Interviewer: The target is a type II toxin-antitoxin system HicB family antitoxin from Hyphomicrobiales, possibly a single domain of it: MSRIEWRQDHVAGVPLNRHVGFVGCIEVGSVAYDGSNRFWIWSTPLQEDAWGYGPTEQAARAALEFWLASWLENFRPFFQADGTPPA

The starting nanobody, numbered sequentially along its chain, is: QVQLVESGGGLVQAGGSLRLSCAASGSTFSNNAMGWYRQAPGKERELVAAINSRGYPSYADSVKGRFTISRDNAKNTVYLQMNSLKPEDTAVYYCNFLRKVTLGGETTYDVYWGKGTPVTVSS

Designer: All structures and outcomes here are model predictions, so experiments might show something different.

Interviewer: What happens when the binder takes G35S in CDR1 and N96G in CDR3?

Designer: The modelled interface deteriorates sharply, with no reliable pose. In the starting design, our baseline, both positions engage the target's strand residue Y53: G35 through a backbone hydrogen bond, N96 through hydrogen bonding and packing. Serine may crowd that ring while glycine removes its support, but the two effects cannot be separated.

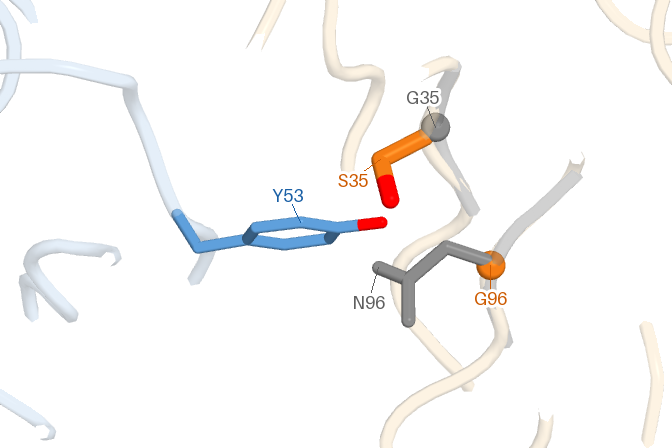
G35S and N96G are laid onto the earlier pose near target Y53, with old side chains gray, new ones orange and target residues blue. Throughout, dashed lines are the polar contacts of just the one model drawn; a bond that most other predictions lack is treated as absent in the text.

Interviewer: How about T28I in CDR1 with R54G in CDR2?

Designer: That pair is predicted to weaken binding. Binder position 28 makes no lasting contact either way, while glycine gives up R54's salt bridge to target loop residue D49. Binder Y56 gains packing against target W42, and binder V111 loses it against target F39. The missing bridge could matter, though neither replacement is isolated.

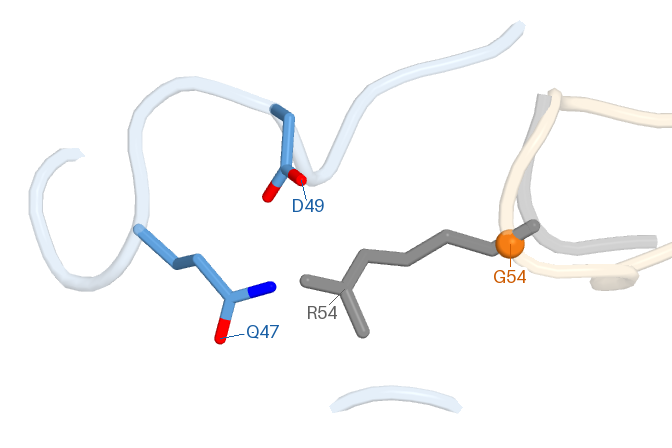
R54G is shown with target Q47 and D49.

Interviewer: And G35A together with V111P?

Designer: This variant underperforms badly in silico and finds no dependable pose. V111, in CDR3, normally rests against target N37 and F39, and proline could distort the backbone there. Alanine, like serine earlier, also adds a side chain where binder G35 approaches target Y53, so crowding is again possible.

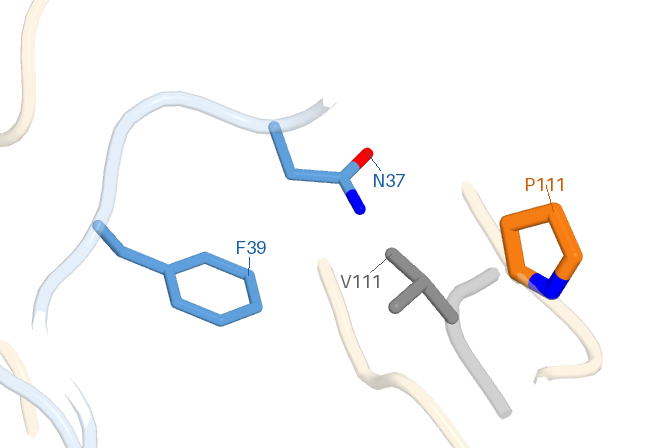
V111P is overlaid on the earlier pose beside target N37 and F39.

Interviewer: What do A33M in CDR1 and L98D in CDR3 do?

Designer: They are predicted to be very harmful, leaving the pose uncertain. Binder A33 fits against target W51 and Y53, and binder L98 touches both of those plus F39. Methionine may be too long for the space, and aspartate would be costly to bury among aromatic rings.

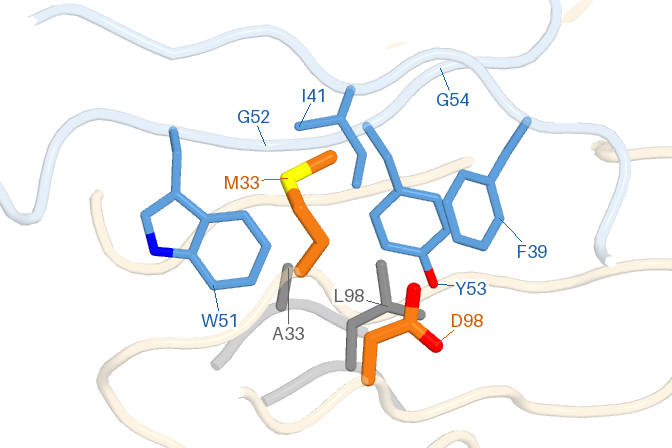
L98D and A33M are placed on the earlier pose with target F39, I41, W51, G52, Y53 and G54.

Interviewer: Suppose the binder gets Y59L in CDR2 and V111Y.

Designer: The modelled interface deteriorates. Binder position 59 only grazes target P55 with either residue. Y111 keeps valine's packing against target N37 and F39 and adds a hydrogen bond to target D34. In the framework, binder Y37 gains packing on target F39, while binder E44 loses it on target R38. These contacts don't clearly explain the decline, and an added hydrogen bond evidently guarantees nothing.

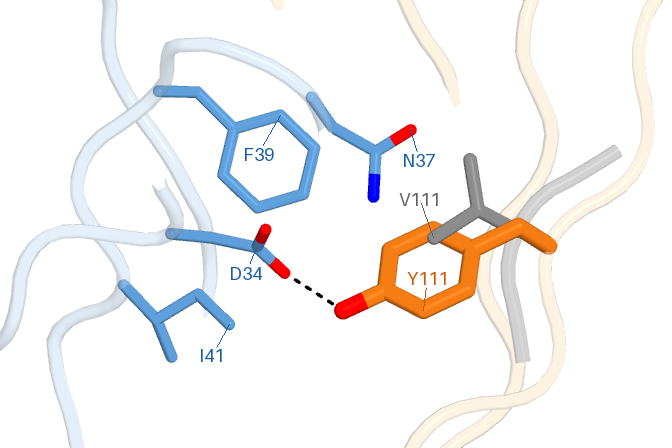
V111Y appears alongside target D34, N37, F39 and I41.

Interviewer: Where do N32Y in CDR1 and Y109H in CDR3 lead?

Designer: To much weaker predicted binding, without a trustworthy pose. Binder N32 only brushes target W51, whereas Y109 lies against target I41 and W51. The smaller, more polar histidine may cover that hydrophobic surface poorly, although a bulky tyrosine at 32 could also disturb CDR1.

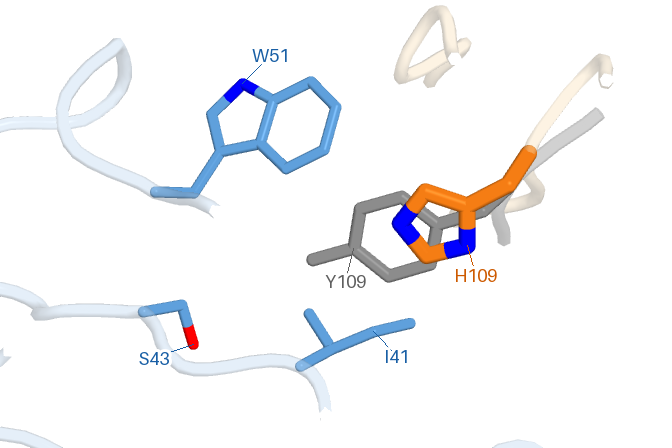
Y109H is shown with target I41, S43 and W51.

Interviewer: What about A33G with Y59A?

Designer: The variant underperforms in silico. Without its methyl group, binder position 33 hardly reaches target W51 and Y53, while position 59 stays marginal to target P55. Binder R54 gains packing on target D49, and binder E44 loses it on target R38. Together with the methionine variant, this suggests alanine is a good size at 33, though both results involve a second replacement.

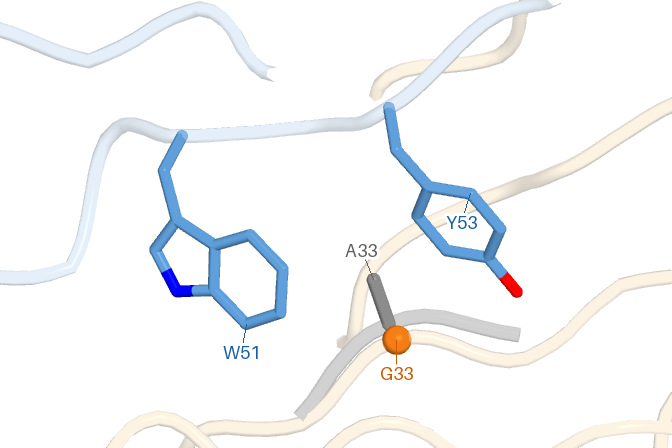
A33G is drawn next to target W51 and Y53.

Interviewer: How does the binder fare with N32I and, in CDR2, N52T?

Designer: These are predicted to be harmful. Position 32 still just skims target W51. Threonine at 52 packs against target W42 and W51 but lacks asparagine's hydrogen bond to the W51 backbone. Binder N31 and K100 also lose their hydrogen bond and salt bridge to target E48, respectively, and binder N96 stops packing on target Y53. The new packing apparently cannot make up for those losses.

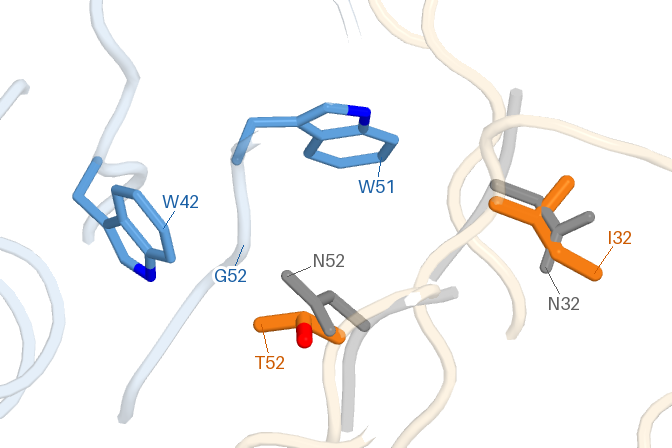
N52T and N32I are shown with target W42, W51 and G52.

Interviewer: And if R54G is paired with Y109Q?

Designer: The modelled interface deteriorates severely, and no pose is credible. The replacements remove both the arginine that pairs with target D49 and the ring that covers target I41 and W51. R54G retains a pose alongside T28I, so I suspect the loss of binder Y109, which would also fit the histidine result.

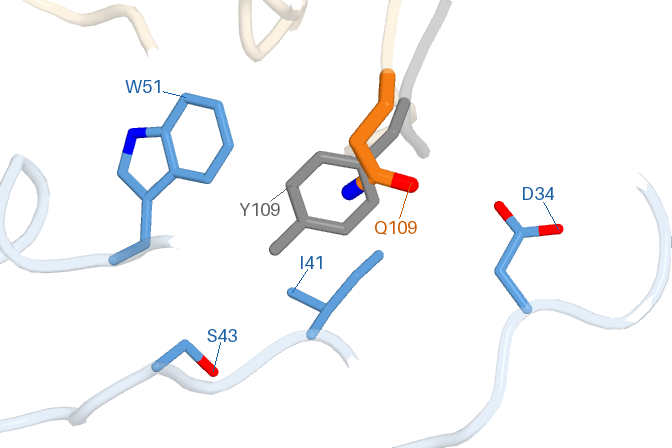
Y109Q is pictured with target D34, I41, S43 and W51.

Interviewer: What about R54G with L98R?

Designer: Binding is predicted to weaken greatly, again without a settled pose. Besides giving up the bridge to target D49, this puts a long, charged side chain where leucine nestles among target F39, W51 and Y53. Variants with either charge at binder position 98 fare badly, which suggests a need for hydrophobicity, though neither isolates it.

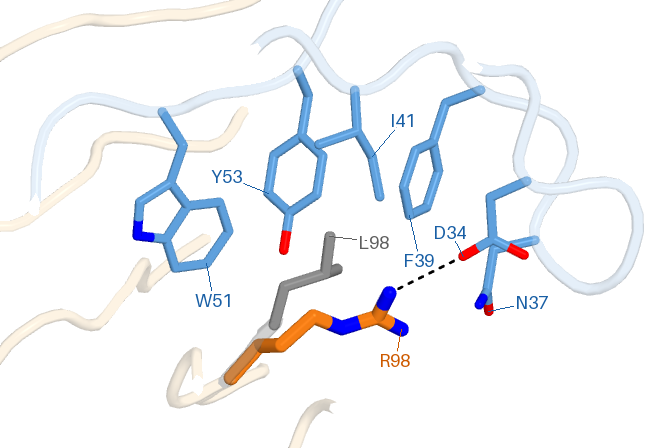
L98R is shown among target D34, N37, F39, I41, W51 and Y53.

Interviewer: What comes of M34V in CDR1 and K100Y in CDR3?

Designer: They underperform heavily in silico, with no convincing placement on the target. Binder K100 packs on target W51 and holds target E48 through a salt bridge and a hydrogen bond to its backbone. Tyrosine cannot supply that charge. Binder M34 has little contact with target Y53, but this position usually faces a nanobody's core, so valine might disturb the fold.

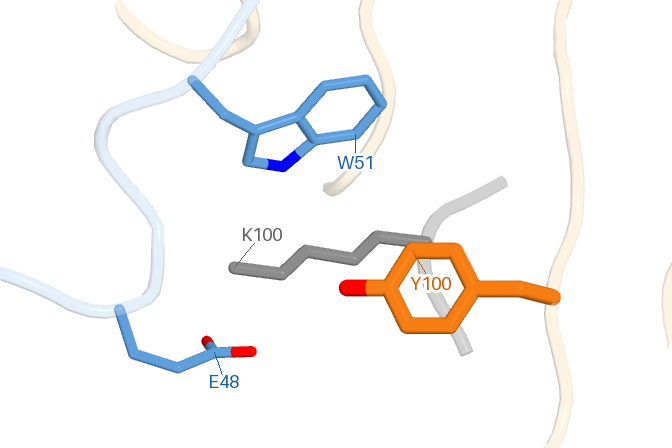
K100Y is superimposed on the earlier pose near target E48 and W51.

Interviewer: And the neighbouring CDR2 replacements S53R and R54G?

Designer: This pair is predicted to strengthen binding, and it becomes the baseline. Neither new residue touches the target consistently, and the bridge to target D49 is gone, so that bridge appears dispensable. Binder Y56 gains packing on target S70, while binder V111 loses it on target F39. The contacts don't account for the gain. Arginine at 53 may preserve a useful positive charge while glycine relaxes the loop, but that is conjecture.

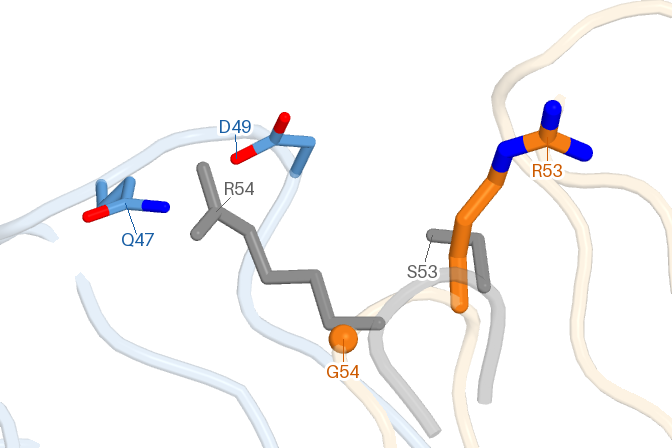
R54G and S53R are displayed with target Q47 and D49.

Interviewer: On that baseline, what does Y56L in CDR2 do by itself?

Designer: The modelled interface improves, and the replacement is carried forward. Tyrosine lies against target F66, W67 and S70. Leucine keeps the helical F66 and reaches A63 on the helix and W42 on a strand, though binder N52 loses packing on target W51. The compact, branched side chain probably fits this hydrophobic spot between helix and strand better.

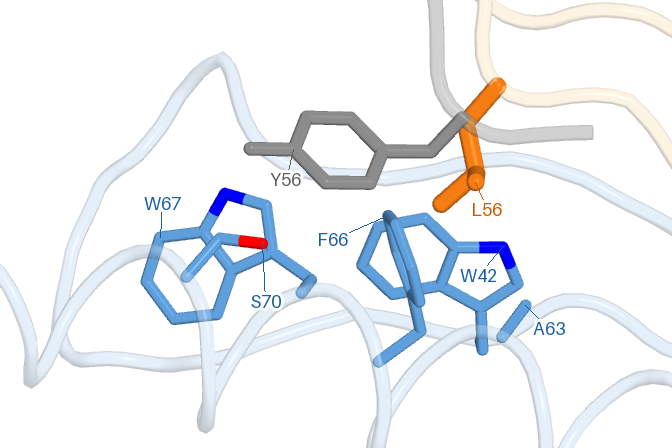
Y56L is shown with target W42, A63, F66, W67 and S70.

Interviewer: What if L56Y restores the tyrosine, accompanied by V111L?

Designer: That is predicted to be strongly harmful. Binder Y56 touches target W42, F66, W67 and S70 but misses A63. Leucine at 111 keeps target N37 and loses F39, which the baseline's valine does reach. Binder K100 also loses its salt bridge to target E48, although binder N52 regains packing on target W51 and binder S58 hydrogen-bonds to the target's Y53 backbone. Undoing a helpful replacement likely explains part of the drop, and V111L may add to it.

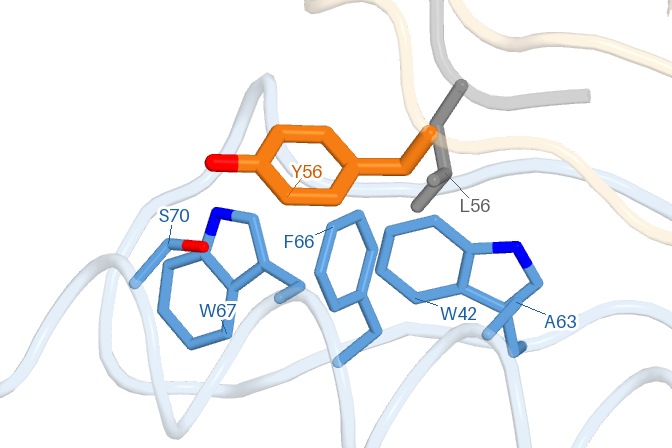
L56Y is drawn with target W42, A63, F66, W67 and S70.

Interviewer: How do S58T in CDR2 and T102I in CDR3 compare with the baseline?

Designer: They outperform it in silico, and both join the baseline. Binder S58 only skirts the target, whereas threonine hydrogen-bonds to the backbone of target Y53 and packs against target G54 and A59. Its added methyl may fill space and orient the hydroxyl. Isoleucine at 102 turns a glancing contact with target E48 into packing, and binder L56 now reaches target W67 too. Either replacement, or both, could supply the gain.

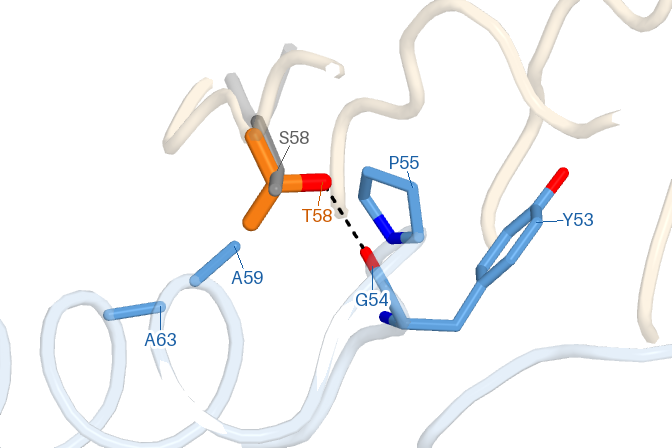
S58T appears with target Y53, G54, P55, A59 and A63.

Interviewer: What does Y59F do?

Designer: It is predicted to be harmless but no real help, so the baseline keeps tyrosine. Either ring only brushes target P55 and A59, which suggests the hydroxyl contributes little to this interface.

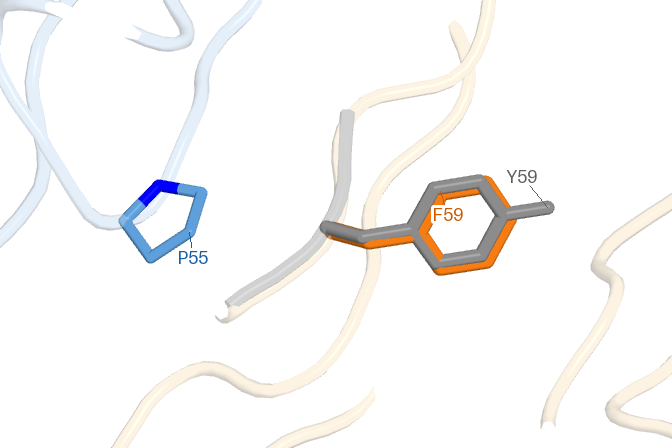
Y59F is shown beside target P55.

Interviewer: Which design comes out best overall?

Designer: The one carrying S53R, R54G, Y56L, S58T and T102I. It far outperforms the start in silico and has a confidently modelled interface: QVQLVESGGGLVQAGGSLRLSCAASGSTFSNNAMGWYRQAPGKERELVAAINRGGLPTYADSVKGRFTISRDNAKNTVYLQMNSLKPEDTAVYYCNFLRKVILGGETTYDVYWGKGTPVTVSS

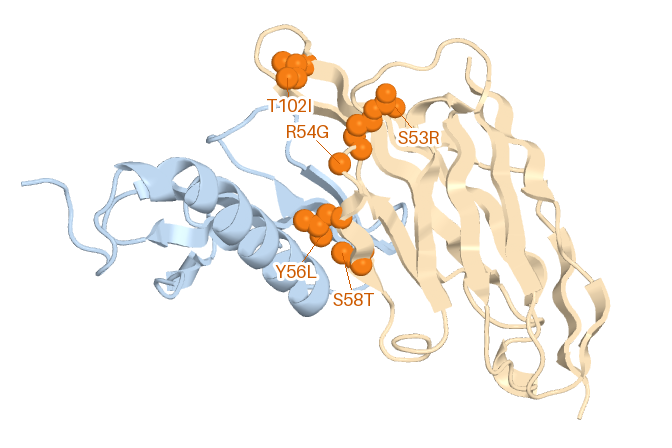
The final complex has the target in pale blue, the binder in pale orange and side chains that differ from the start as orange spheres.

Interviewer: So what does this target want from a binder?

Designer: The predictions favor close coverage of the target's strand residues F39, I41, W51 and Y53. On the binder, that means small residues at 33 and 35, hydrophobic L98, aromatic Y109 and compact V111, supported by L47 and A50. Polar partners surround this packing: binder N96 bonds to target Y53, N52 to the target's W51 backbone, and N31 and K100 to target E48, while framework Y37 and E44 hold target N37 and R38.

Toward the target's helix, the predictions favor leucine at binder position 56, the one gain traced to a single replacement. They also favor T58 paired with I102, and R53 paired with G54, even without the bridge to target D49.

They argue against charge at binder position 98, losing the tyrosine at 109 or the lysine at 100, enlarging 35, resizing 33, and putting proline or larger residues at 111. Those cautions come from paired replacements, so each is an inference about a single position.